Scientist: The target is a DUF960 domain-containing protein from Paenibacillus: MRHRTFAPRCATKGIHDVLPQSMKLKLFEYVDRQVSSGLDMDYLQIFEFSTKVINSKYHQCIVHRQEVPLRSVEYTICDTDAPLDLTVWIVDEETHATMLLPEEY

The starting nanobody, numbered sequentially rather than by an antibody scheme, is: DVQLVESGGGLVQPGGSLRLSCAASGFTFSLHSMGWFRQAPGKEREFIGAIDWRGNLTYYAISERGRFTISRDNSKNTLYLQMNSLRPEDTAVYYCAASTTPRPVAILPDEYDYWGQGTLVTVSS

Predicted complex (target, then binder):
């Protein structure tokens, strides 16, 4: 089992420009939940943000997934005023983890 | 002789702004990734952010809240740190650093080979 901790942590300017601080911390919290549960972590963690309309209100949907081993978890944040539609990556770069947009890789 | 010389520090009121400069000489600036660190009294040196050698990619500590902007001008061998909305907890000695590793960005102090002497920033009313 590989022992990825995704730390220490940084983010690109592109991430800082589009994600609020609370969301940056929440994405790392999702990673930390899986690490603390002893799950096998791929070097690439993928977060797909989309908008859903439920009962005439905007909700933020976030799919947290990885390819090897295949894993996918969906989160919904209810009643969101300004939902995001984008993809965010967290990459384990051996000495640290970088949060970045896919086009920055 | 490699030199990194920080300037632009000083006393500023809370909410104010400062632009720090780091003048580089004695090495090929345009081939090095550059970083900013700070150290408050009694604390460990803290990573602020870094910029790759071309200036195409900038990274910041995950705790950074968008108040600081790193840039570089390779034609002037100068690294910059723009600091806005300064708070008393930003009081520290600010250091620039250069990395000779092949990686475009490094965030650990041990990954930086050249260091400036620092410039003091004091945020106080």
């Amino acid at each position: 089992m590989r022992h990825r901790t995704f730390a220490p942590r940084c983010a690109t300017k592109g991430i800082h420009d589009v994600l609020p601080q609370s969301m940056k911390l929440k994405l790392f919290e999702y990673v930390d939940r899986q690490v603390s549960s002893g799950l096998d972590m791929d070097y690439l963690q993928i977060f797909e943000f989309s908008t859903k309309v439920i009962n005439s209100k905007y909700h933020q949907c976030i799919v947290h997934r990885q390819e090897v081993p295949l894993r996918s978890v969906e989160y919904t944040i209810c009643d969101t005023d300004a939902p995001l539609d984008l993809t965010v990556w967290i990459v384990d770069e051996e000495t640290h983890a970088t949060m970045l947009l896919p086009e920055e890789y | 002789d490699v030199q990194l010389v920080e300037s632009g520090g000083g006393l500023v009121q809370p909410g104010g702004s400062l632009r720090l400069s780091c003048a580089a000489s004695g090495f090929t600036f345009s081939l090095h990734s550059m970083g900013w660190f700070r150290q408050a009294p009694g604390k460990e040196r803290e990573f602020i952010g870094a910029i790759d050698w071309r200036g195409n990619l900038t990274y910041y500590a995950i705790s950074e809240r968008g108040r600081f902007t790193i840039s570089r001008d390779n034609s002037k061998n100068t690294l910059y740190l723009q600091m806005n909305s300064l708070r008393p907890e930003d009081t520290a000695v600010y250091y620039c650093a250069a990395s000779t590793t092949p990686r475009p960005v490094a965030i650990l102090p041990d990954e930086y080979d050249y260091w400036g002497q620092g410039t003091l920033v004091t945020v106080s009313s």

Colleague: All the structures and binding outcomes we discuss are computed, and none is measured.

Scientist: The first round makes L57K, T58D and Y59W in the binder's CDR2. What happens?

Colleague: L57 rests against target T12 and E104, T58 shares a backbone hydrogen bond with target K13, and Y59 covers target C10, T12 and T98. The trio is predicted to diminish binding. No reliable pose emerges to show which substitution is responsible, and the starting design stays.

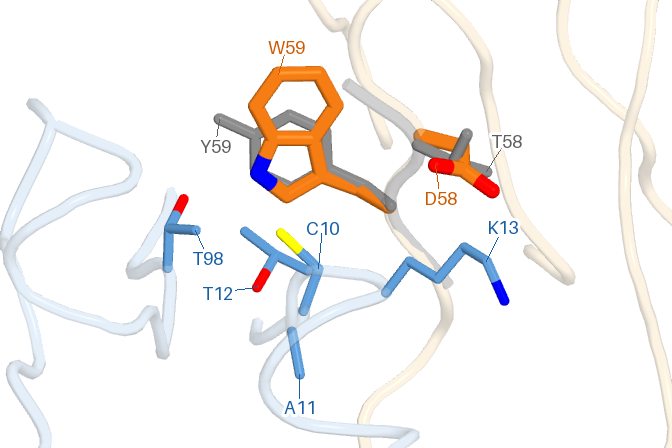
Binder Y59W and T58D near target C10, T12, K13 and T98, with old side chains gray, new ones orange and target residues blue. Each close-up shows one of several predicted models, with close polar atoms joined by dashes; the discussion ignores those that don't recur across predictions.

Scientist: What about I107N, in CDR3?

Colleague: I107 lies against target P8, C10 and H96. Asparagine is predicted to diminish binding sharply, and leaves the binder's placement uncertain. A polar amide probably suits this largely nonpolar patch poorly.

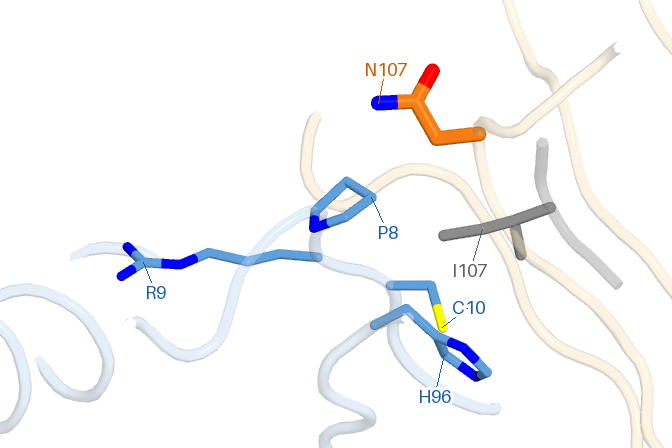
Binder I107N beside target P8, R9, C10 and H96.

Scientist: And L57R alone, where leucine meets target T12 and E104?

Colleague: That is predicted to boost binding, giving a new best design so far. Arginine keeps both contacts and adds a hydrogen bond to the E104 backbone, and its positive charge plausibly suits this acidic spot. Binder I62 also trades contact with target K24 for A11.

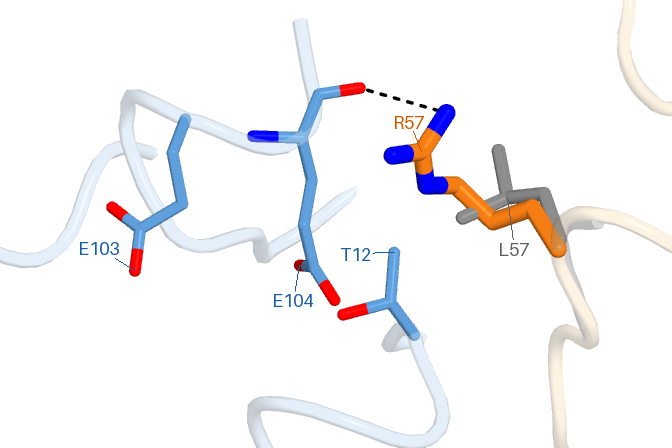
Binder L57R with target T12, E103 and E104.

Scientist: With R57 carried forward, what does V105G do in CDR3?

Colleague: V105 leans on target H96, and removing its side chain is predicted to diminish binding greatly. Glycine hardly reaches the histidine, and may also make the loop floppier.

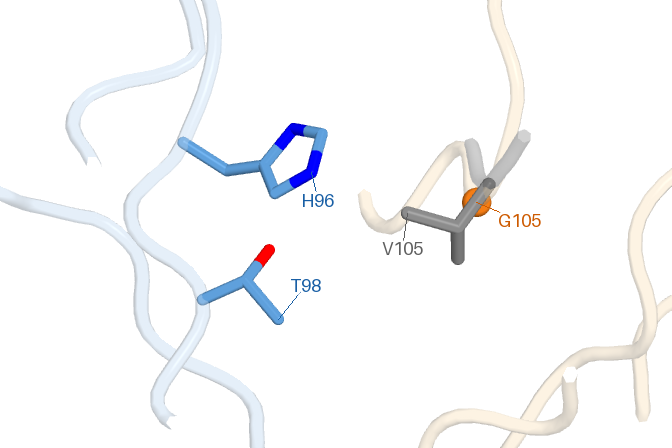
Binder V105G near target H96 and T98.

Scientist: How does L108H fare, further along that loop?

Colleague: L108 sits against target P8. The prediction is diminished binding, although histidine still touches P8. Perhaps the nonpolar proline ring prefers a greasier partner.

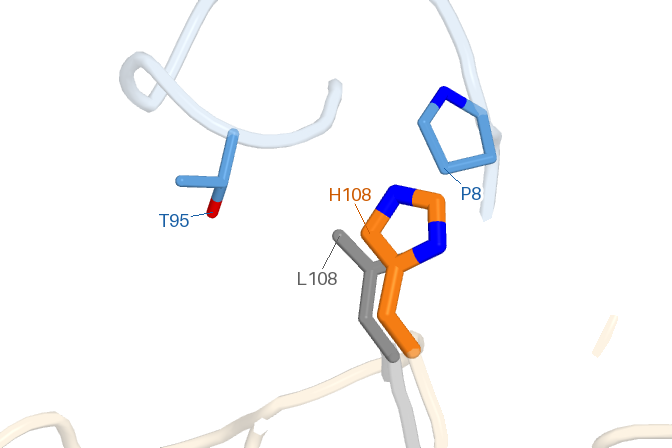
Binder L108H beside target P8 and T95.

Scientist: This round combines F29S in CDR1 with P102R and I107Q in CDR3. What do the old residues touch?

Colleague: F29 and P102 have no lasting target contact, while I107 meets target P8, R9, C10 and H96. Together the substitutions are predicted to diminish binding severely, with no dependable pose. Another amide at 107 is a suspect, given I107N, but the other changes could contribute.

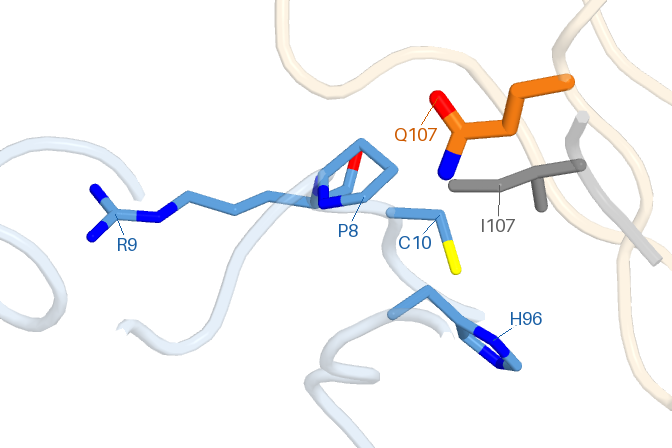
Binder I107Q with target P8, R9, C10 and H96.

Scientist: What about T58W, where the binder's backbone pairs with target K13?

Colleague: Tryptophan is predicted to diminish binding. The backbone bond survives, the ring adds contact with K13, and binder I62 shifts from target A11 back to K24. These contacts don't explain the loss.

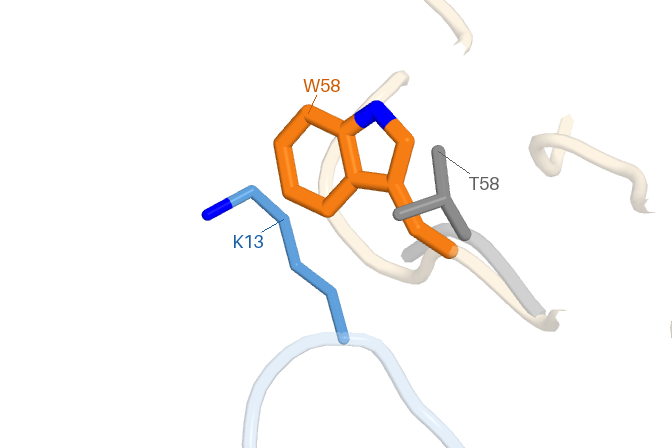
Binder T58W next to target K13.

Scientist: Suppose T58Y comes with I107L and E111L in CDR3?

Colleague: T58 bonds to target K13, I107 covers target P8, R9, C10 and H96, and E111 grazes target T95. This set is predicted to diminish binding. Tyrosine keeps the bond and leans on K13, L107 retains all those neighbors, and L111 has no persistent contact. Side-chain shape may matter, but the effects can't be separated.

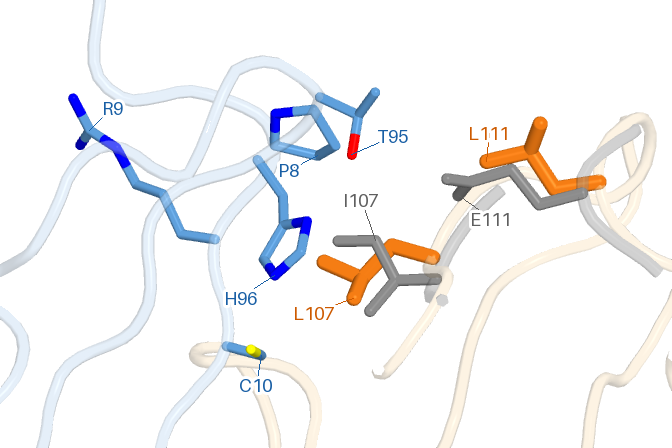
Binder I107L and E111L among target P8, R9, C10, T95 and H96.

Scientist: What comes of R57N, Y59E and V105S together?

Colleague: R57 engages target T12 and E104, Y59 covers target C10, T12 and T98, and V105 touches target H96. Replacing all three is predicted to diminish binding markedly, and the modelled pose is unreliable. Losing a positive charge and two nonpolar surfaces at once is probably too costly.

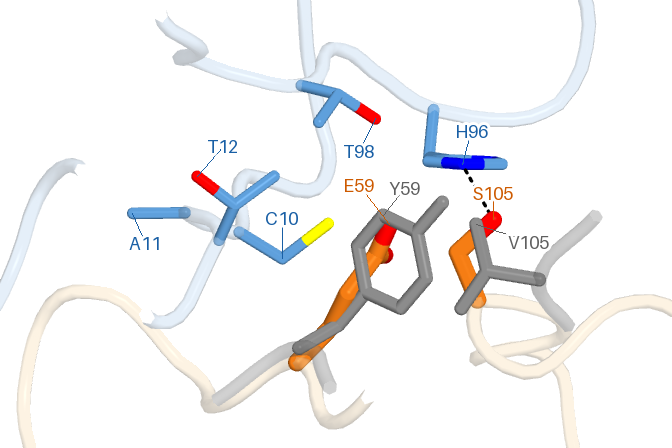
Binder Y59E and V105S near target C10, T12, H96 and T98.

Scientist: And S33A in CDR1, alongside T58Y and I107L?

Colleague: S33 makes no regular target contact, T58 pairs with target K13, and I107 occupies the patch around target P8. Binding is predicted to diminish. A33 stays out of contact, Y58 adds packing against K13, and L107 keeps the same partners. Binder S63 takes over I62's hydrogen bond to target Q21, while I62 gains target K24 and L25. The recurring T58Y and I107L pair looks unfavorable, though neither is tested alone.

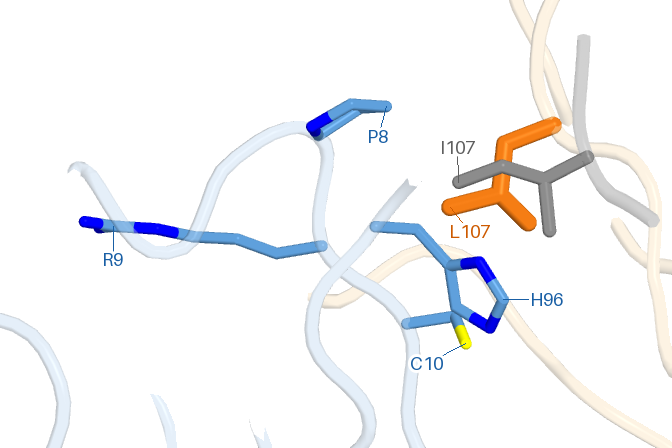
Binder I107L against target P8, R9, C10 and H96.

Scientist: Next come T58D and, in CDR3, R103N and V105E. How do they do?

Colleague: Beforehand, T58 bonds to target K13, R103 brushes target T95, and V105 rests on target H96. The combination is predicted to diminish binding steeply. D58 keeps its bond and packs against K13, N103 skims H96, and binder R57 loses its packing against target E104. E105 touches H96 and hydrogen-bonds to target T98, but lies close to target E93, so like charges may repel.

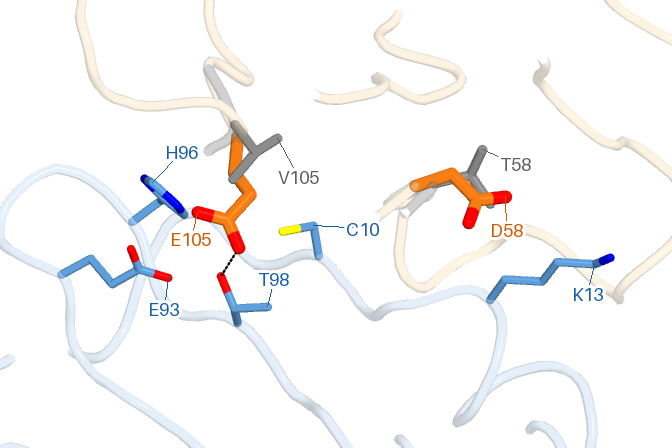
Binder V105E and T58D with target K13, E93, H96 and T98.

Scientist: What does V105E do alone, replacing the valine on target H96?

Colleague: By itself it is predicted to diminish binding greatly. There is no trustworthy pose to confirm repulsion. Since glycine also fares badly, the simplest inference is that this site needs valine's nonpolar packing.

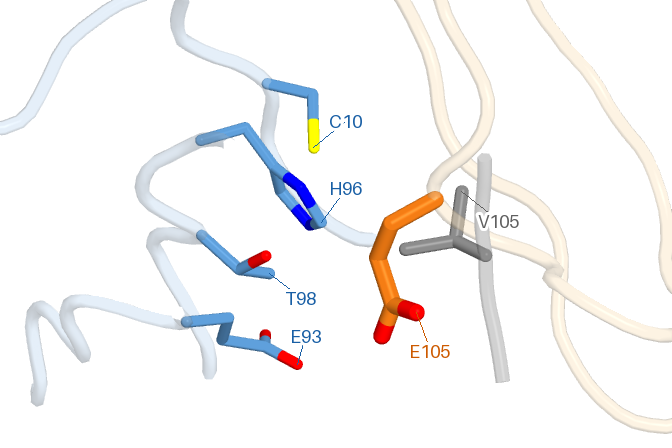
Binder V105E near target C10, E93, H96 and T98.

Scientist: And L108E, at the leucine touching target P8?

Colleague: It is predicted to diminish binding. Glutamate still reaches P8, but binder V105 loses target H96. As with histidine, a more polar residue seems a poorer match for the proline.

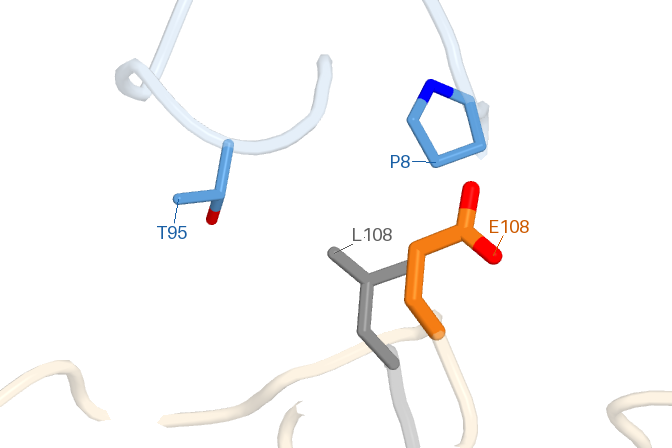
Binder L108E beside target P8 and T95.

Scientist: How about I107V, where isoleucine contacts target P8, R9, C10 and H96?

Colleague: Valine is predicted to boost binding, and joins R57 in the best design so far. It gives up R9 but keeps the rest, while binder I62 gains a backbone-to-backbone hydrogen bond with R9 and binder L108 reaches target T95. A smaller, still nonpolar side chain may let the backbones settle closer.

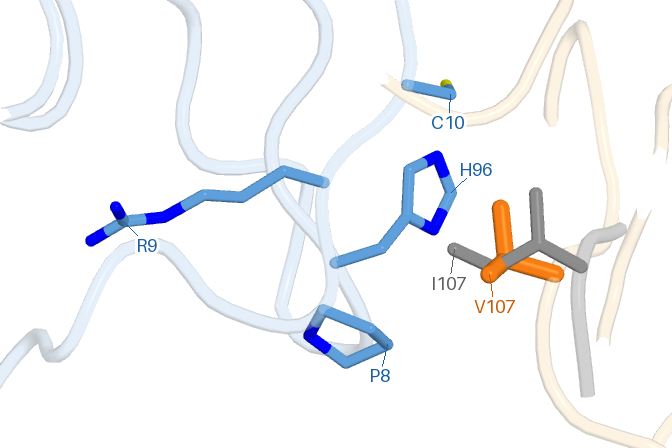
Binder I107V with target P8, R9, C10 and H96.

Scientist: On that design, what does Y59F do?

Colleague: Y59 now lies on target T12 and T98, and removing its hydroxyl is predicted to diminish binding. Phenylalanine keeps both and adds target C10, and binder R103 meets target E93. However, binder R57, V105 and L108 lose their packing against target E104, H96 and T95, respectively. The hydroxyl may help seat the wider interface.

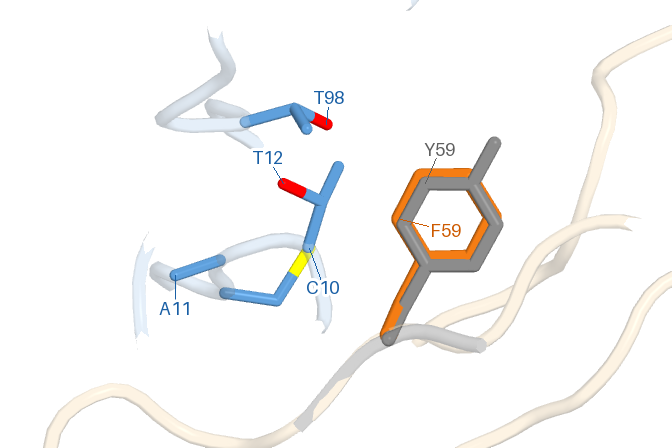
Binder Y59F near target C10, A11, T12 and T98.

Scientist: What about W53L and T58I in CDR2, with P102R?

Colleague: Of the old residues, only T58 holds a steady contact, its backbone bond to target K13. The three substitutions are predicted to boost binding, and all enter the best design so far. I58 keeps the bond and packs against K13, while L53 and R102 have no lasting target contact. Isoleucine branches near the backbone, as threonine does, which may favor an extended strand, but no single change can take the credit.

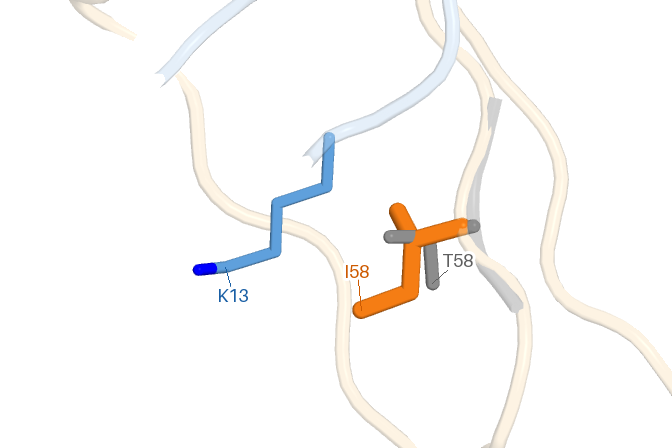
Binder T58I next to target K13.

Scientist: From there, how do I58M, L108Y and E111R fare?

Colleague: I58 holds target K13, L108 touches target P8 and T95, and E111 just skims T95. This round is predicted to diminish binding substantially. Methionine preserves the K13 contacts, tyrosine keeps only P8, and arginine settles against T95. Lost branching at 58 or extra bulk at 108 might matter, but the contacts don't account for so large a drop.

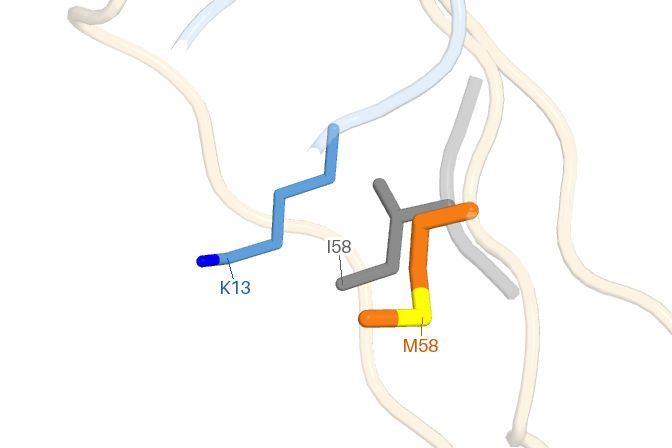
Binder I58M beside target K13.

Scientist: And R57K, where arginine lies against target E104 and bonds to its backbone?

Colleague: Predicted binding is essentially unchanged, so R57 stays. Lysine scarcely touches E104, which suggests that positive charge matters more here than that particular hydrogen bond.

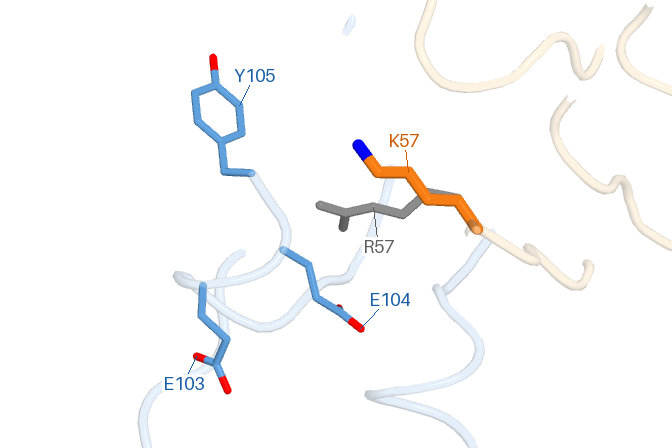
Binder R57K near target E103, E104 and Y105.

Scientist: Which design is best overall?

Colleague: The one carrying W53L, L57R, T58I, P102R and I107V. Its interface is modelled with confidence, and together these substitutions are predicted to boost binding greatly over the start: DVQLVESGGGLVQPGGSLRLSCAASGFTFSLHSMGWFRQAPGKEREFIGAIDLRGNRIYYAISERGRFTISRDNSKNTLYLQMNSLRPEDTAVYYCAASTTRRPVAVLPDEYDYWGQGTLVTVSS

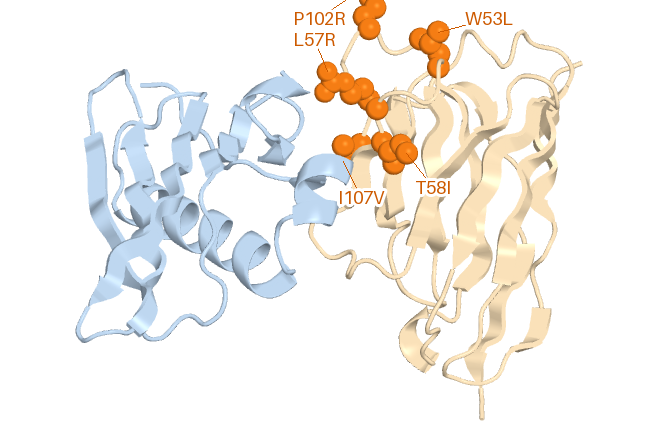
The whole final complex, with the target pale blue, the binder pale orange and side chains that differ from the start as orange spheres.

Scientist: So what does this target want from a binder?

Colleague: The predictions favor backbone pairing of binder I58, Y60 and I62 with target K13, A11 and R9. Framework residues Y60 and I62 also supply packing, Y60 against target K13 and H16, and I62 against target R9, K24 and F28. The backbones of binder I62 and G66 bond to target Q21 and H16, and binder R103 forms a salt bridge with target E94, though no round isolates these contacts.

In CDR2, they favor a positive residue at 57 near target E104, tyrosine at 59 over target T12 and T98, and probably a compact, branched residue at 58. In CDR3, they favor modest nonpolar side chains facing target P8 and H96: valine at 105 and 107, and leucine at 108. They disfavor large aromatics at 58, phenylalanine at 59, glycine or glutamate at 105, and polar residues at 107 or 108.